Researcher: The target is Culp2, a probable carboxylesterase from Mycobacterium bovis: GYPGAVAPATAACPDAEVVFARGRFEPPGIGTVGNAFVSALRSKVNKNVGVYAVKYPADNQIDVGANDMSAHIQSMANSCPNTRLVPGGYSLGAAVTDVVLAVPTQMWGFTNPLPPGSDEHIAAVALFGNGSQWVGPITNFSPAYNDRTIELCHGDDPVCHPADPNTWEANWPQHLAGAYVSSGMVNQAADFVAGKLQ

The starting design is a 76-residue minibinder: MAKLSEEKKKEMREIREALKAFRSGKISIQELADELIRRSGRSKSDLSEDFDVEEHPPFLLFIVAVAMDKVGVYAT

The two are predicted to dock like this:
Amino acid sequence: GYPGAVAPATAACPDAEVVFARGRFEPPGIGTVGNAFVSALRSKVNKNVGVYAVKYPADNQIDVGANDMSAHIQSMANSCPNTRLVPGGYSLGAAVTDVVLAVPTQMWGFTNPLPPGSDEHIAAVALFGNGSQWVGPITNFSPAYNDRTIELCHGDDPVCHPADPNTWEANWPQHLAGAYVSSGMVNQAADFVAGKLQ
Amino acid sequence: MAKLSEEKKKEMREIREALKAFRSGKISIQELADELIRRSGRSKSDLSEDFDVEEHPPFLLFIVAVAMDKVGVYAT
């Protein structure tokens, strides 16, 4: 036979992949909420669940995060078309995810919107502490995901809960990543997503 | 945990009041978008010629995100 150049080893495509954007100032990776969510999801499914950490400074550069998430989703749709993608985010990372899933064309520094049909690769969406809830649930703006999105706002979290502005500082602890984990909301999201991955 | 200046607290209240006015129907989607673009520090002239929030409500999500981020809403 012909001894050709060895093709680069490629990992088998996972059954599902969580594509997660962390909150502001969290270190590179998927952050506290993301790690708890992936751990809970893996415990609930008999499937290989991969993880991609959206690469961005996790500061005032939502555009950078949105372009990275979008590029990765497109790359996975091309290289692993049967992989069930689960975009998500916490706090600032939820805002990154909103842009990717809802904004269909270039806008400001978001130059790489998802092409039409990308929703076919997205099995579920998980959003925590999402500030866009002030203008309505994300599914009002991206109806392709109506049947597969969970948005969780913990208690009186002032980022996502319309409340008296004078209570903002007092309620801030309800926004913290640890609060989402300890309240059981991360587990609630994992239950929902596990149901969509069956 | 960063403490917010009195000026930042004022800006947060004003953004919240604009968002509440929109939710209650007191201002239009275009009025909200124009207000939040102004507060975002981004230029309306940097938007594409195809930008039209009244025709494309999803653009509001990006506008809200940038405006809230600018005033420090996500500073945890």

How does it sit?

Modeller: All structures and effects discussed here come from a structural model, so they are plausible predictions that remain unverified. The binder's third helix supplies much of the interface. Its F59, F62 and I63 gather around target M107, with the latter two also meeting W108. Its L61 rests on target I138 and F141, and its D69 forms a salt bridge with target R24. The first helix covers target W134, P165 and W168.

Researcher: What does P58G do, near the start of the third helix?

Modeller: Predicted affinity is far higher, and this variant becomes the current lead. Proline rested against target A102 and P104, while glycine only grazes A102, V103 and F141. Less bulk or a freer backbone may let the helix settle better.

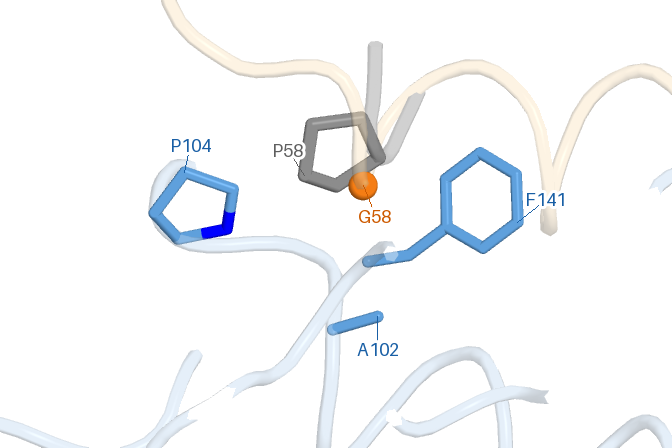
P58G beside target A102, P104 and F141, with the old side chain gray, the new one orange and target residues blue. Only one of the repeated predictions is pictured each time, with dashes for its possible hydrogen bonds; the text goes by what most predictions agree on, which may be fewer bonds.

Researcher: And R42K in the loop after the second helix, together with F62L in the third?

Modeller: Predicted binding is essentially unchanged, so neither is kept. Lysine stays against target W108 but loses the salt bridge to D63. Leucine holds target V99, M107 and W108, giving up the ring's contacts with D63, V103 and F110.

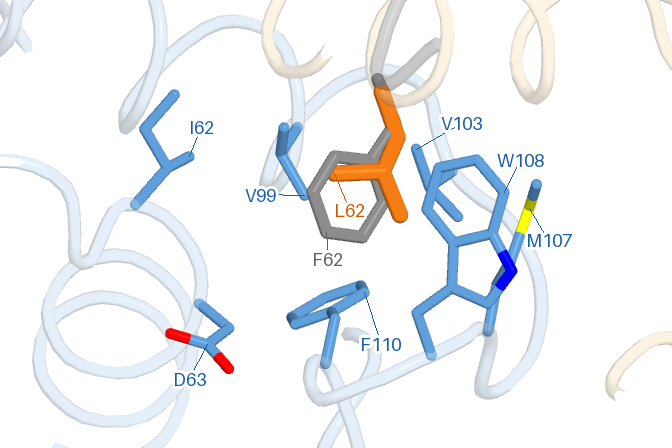
F62L among target V99, M107, W108 and F110.

Researcher: What about R42K alone?

Modeller: It scores about level with the current lead, and arginine stays. Again the contact with target W108 survives and the bridge to D63 goes, suggesting that this particular bridge is dispensable.

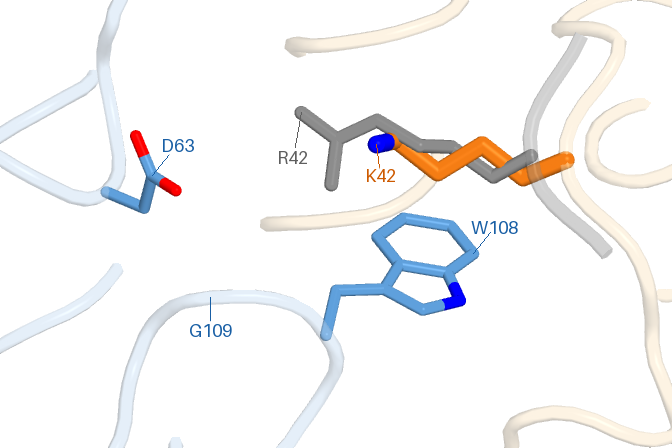
R42K near target D63 and W108.

Researcher: How does L19F fare in the first helix?

Modeller: Predicted affinity hardly moves, so leucine remains. It touches target W134, and phenylalanine extends that contact to V135 without evident benefit.

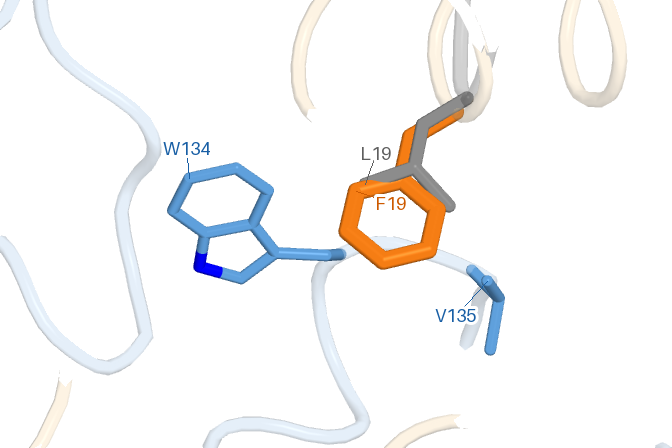
L19F beside target W134 and V135.

Researcher: And A75P, in the binder's tail?

Modeller: The variant is predicted to bind about as well and is set aside. Alanine brushes target R24 and F25, whereas proline lies against W168 and W172. Binder K9 and R13 meanwhile lose target P165, which may offset the gain.

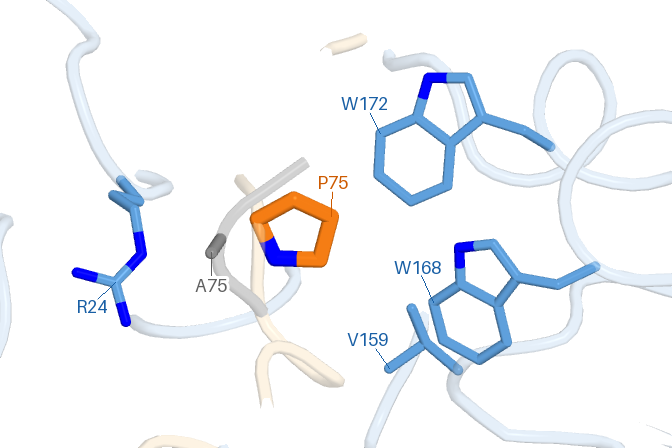
A75P with target R24, W168 and W172.

Researcher: What happens with V64W in the third helix?

Modeller: There is no real change in predicted binding, and valine stays. Tryptophan keeps valine's contact with target V135, adds G131, S132 and W134, and hydrogen-bonds to the G131 backbone. However, binder L60 loses target V135 and F141, so the larger ring may simply trade one set of contacts for another.

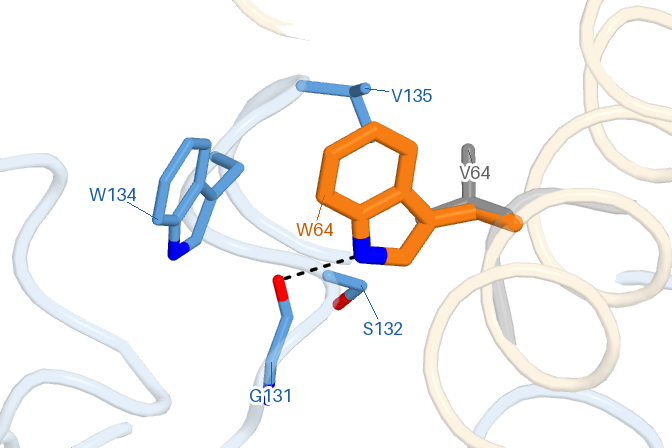
V64W against target G131, S132, W134 and V135.

Researcher: What about Y74F in the tail?

Modeller: Predicted affinity is lower, and the mutation is dropped. Both rings lie against target S91, L92 and V159, and both residues make a backbone hydrogen bond to target R24. These contacts do not explain the cost of removing the hydroxyl.

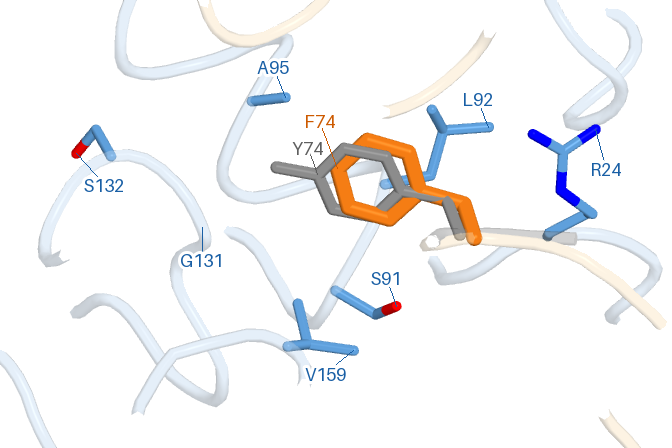
Y74F near target R24, S91, L92 and V159.

Researcher: And G58M?

Modeller: It is predicted to bind worse, so glycine stays. Methionine presses on target A102 and F141, which glycine scarcely reaches. Since proline is also inferior by the score, this spot probably has little room for a side chain.

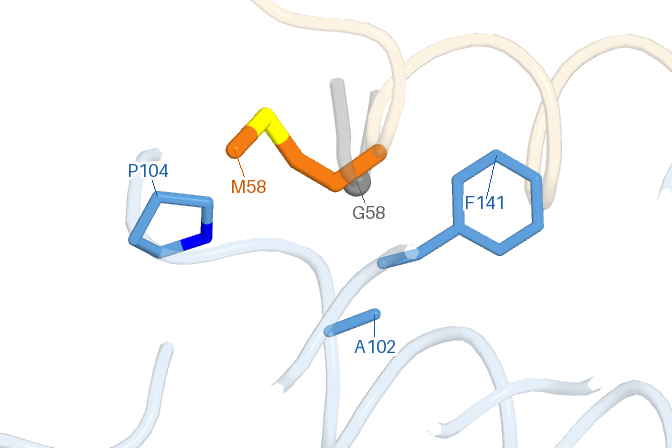
G58M beside target A102, P104 and F141.

Researcher: What does F59M do next door?

Modeller: Predicted binding is slightly improved, and F59M joins P58G in the current lead. Phenylalanine touched target V103, P104 and M107, while methionine keeps only M107. A slimmer, flexible hydrophobic chain may fit more comfortably, although binder L19 and R23 also gain contacts with target V135.

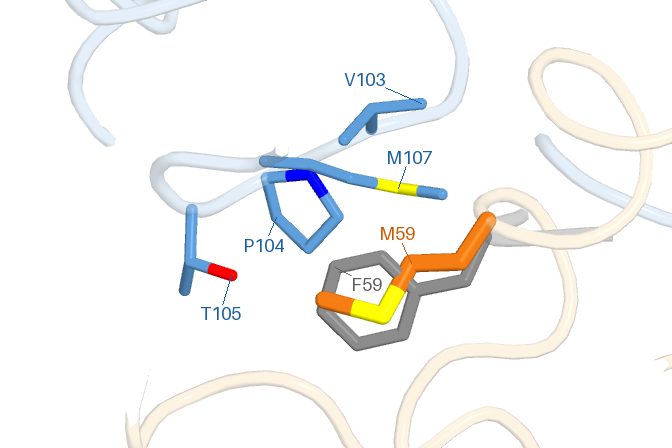
F59M near target V103, P104 and M107.

Researcher: How about M12Y in the first helix, combined with G58W?

Modeller: The pair is inferior by the score and is discarded. Tyrosine keeps target W168, loses P165 and hydrogen-bonds to the P158 backbone. Tryptophan lies against target A102, V103 and P104, where glycine made little contact. Crowding at binder position 58 would fit the earlier variants, but the two effects cannot be separated.

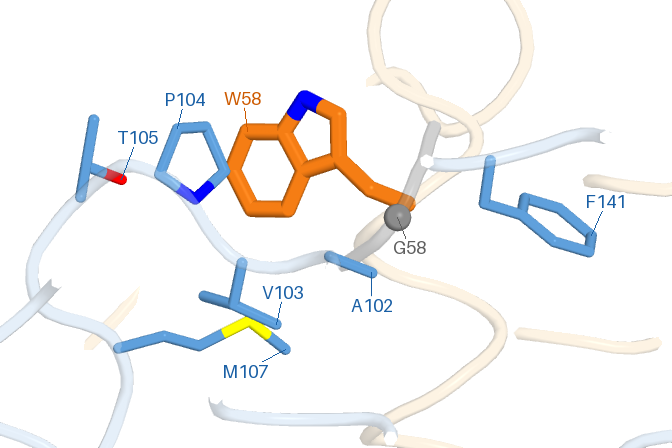
G58W with target A102, V103, P104 and F141.

Researcher: And L61M in the third helix?

Modeller: Predicted affinity is about the same, so leucine is retained. Both side chains meet target S132, I138 and F141, with methionine exchanging D98 for A102 and V135. This largely hydrophobic patch seems to accept either shape.

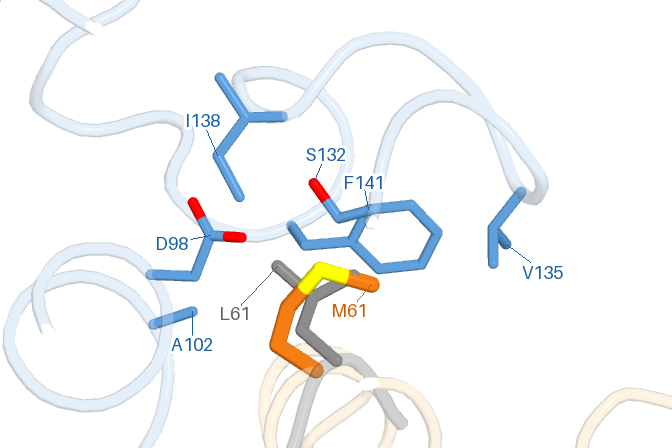
L61M among target D98, A102, I138 and F141.

Researcher: What comes of A2F, near the binder's amino terminus?

Modeller: It leaves predicted binding much as it was and is not adopted. Alanine already touches target W168 and W172, and the ring adds only E169.

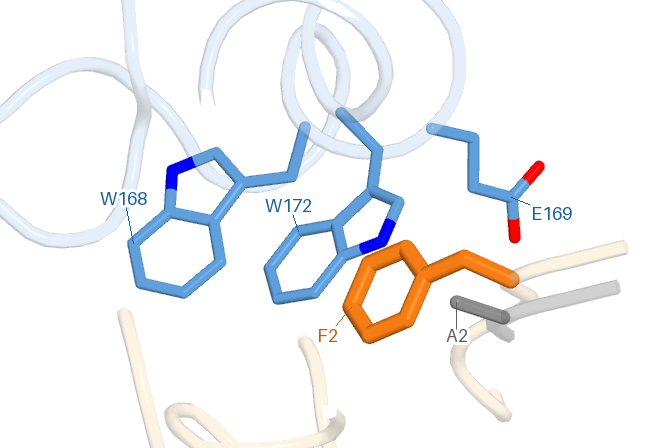
A2F beside target W168, E169 and W172.

Researcher: And V66W in the third helix?

Modeller: The variant roughly ties with the current lead by the score, so valine remains. Tryptophan preserves the contact with target W108 and reaches N60 and I62 too, but covering more surface brings no apparent reward.

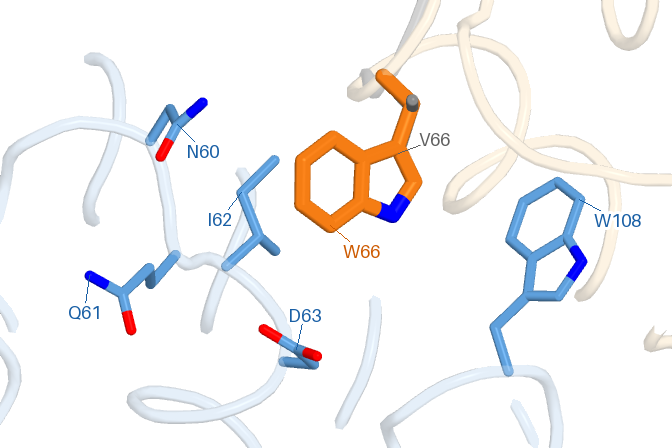
V66W near target N60, I62 and W108.

Researcher: What does F62Y do?

Modeller: Predicted binding is reduced, and phenylalanine stays. Tyrosine still meets target I62, V99, M107, W108 and F110, but loses D63. Its hydroxyl may be poorly accommodated in this greasy pocket, since burying a polar group without a partner is costly.

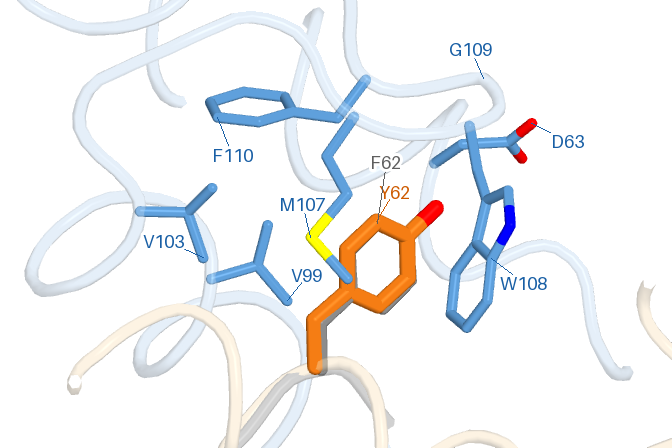
F62Y among target D63, V99, M107, W108 and F110.

Researcher: How does R42I fare?

Modeller: This variant is predicted to bind worse and is dropped. Isoleucine keeps target W108 and loses the salt bridge to D63. Lysine lost that bridge without penalty, so what matters may be a positive charge nearby, or a long, flexible chain in this loop.

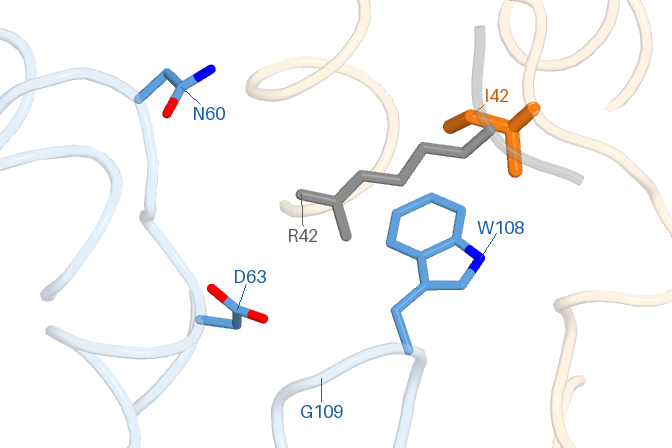
R42I near target D63 and W108.

Researcher: And A65V in the third helix?

Modeller: Predicted affinity holds about steady, and alanine stays. It only skims target I62 and A95, whereas valine sits against both and adds S132. There appears to be room here, but little to gain by filling it.

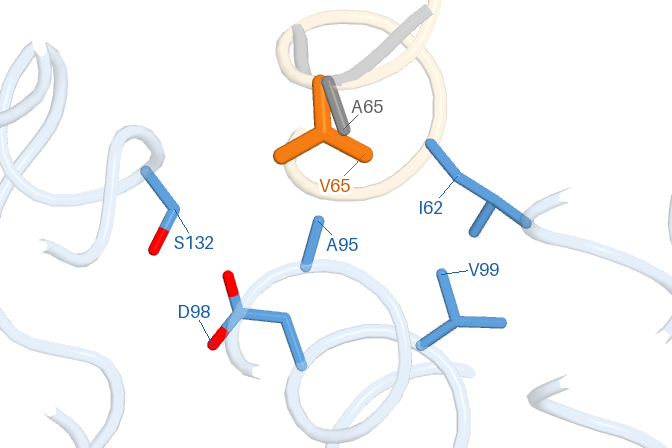
A65V beside target I62, A95 and S132.

Researcher: What about M68Q, late in the third helix, together with Y74F?

Modeller: The pair is slightly superior by the score, and both enter the current lead. Glutamine keeps methionine's contacts with target G131 and W134 and adds a hydrogen bond to the G131 backbone. Phenylalanine, like tyrosine, meets target S91, L92 and V159. The new bond may help, given that Y74F alone lowered predicted affinity in an earlier lead, but no variant isolates M68Q, so the credit belongs to the pair.

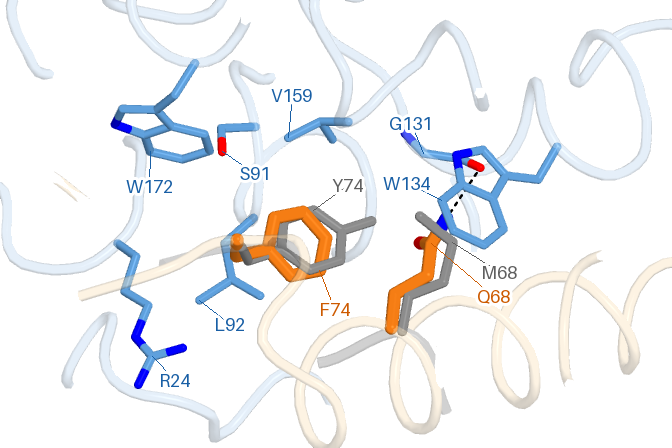
M68Q and Y74F with target S91, L92, G131, W134 and V159.

Researcher: And A2F combined with F62L?

Modeller: Predicted affinity is lower, so neither is kept. Binder F2 touches target W168 and W172, as alanine did. Leucine retains target V99, M107 and W108 but loses I62, D63 and F110, and neighbouring binder L61 loses target S132 and I138. An underfilled pocket is plausible, yet each mutation appeared in an earlier neutral variant, so neither can take the blame alone.

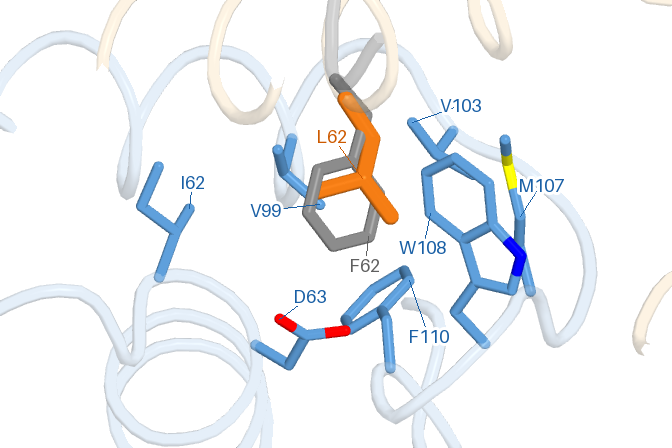
F62L with target I62, D63, V99, M107, W108 and F110.

Researcher: Which design comes out best overall?

Modeller: The one carrying P58G, F59M, M68Q and Y74F. It is predicted to bind far better than the start, and its interface is modelled with confidence.

Its sequence is: MAKLSEEKKKEMREIREALKAFRSGKISIQELADELIRRSGRSKSDLSEDFDVEEHPGMLLFIVAVAQDKVGVFAT

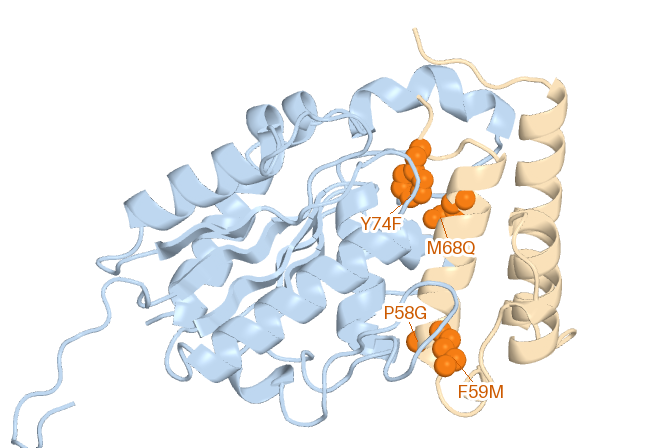
The final complex, with the target pale blue, the binder pale orange and side chains that differ from the start as orange spheres.

Researcher: What does this target want from a binder?

Modeller: The predictions favor a largely hydrophobic third helix. Binder F62 fills the pocket formed by target V99, M107, W108 and F110, while leucine or methionine at binder position 61 covers target I138 and F141. Glycine at binder position 58 gives the largest gain, and flexible methionine at 59, facing target M107, adds a little.

Around that core, they favor arginine or lysine at binder position 42, beside target W108, and binder Q68 bonding to the target G131 backbone in combination with binder F74. The best design also retains the bridge from binder D69 to target R24, though no variant probes it, and the first helix's cover of target W134, P165 and W168.

They argue against bulk at binder position 58, a hydroxyl on the ring at 62, isoleucine at 42, Y74F on its own, and A2F paired with F62L. Larger side chains at binder positions 2, 19, 64, 65 and 66 add contacts without raising predicted affinity, so fit appears to matter more here than the amount of surface touched.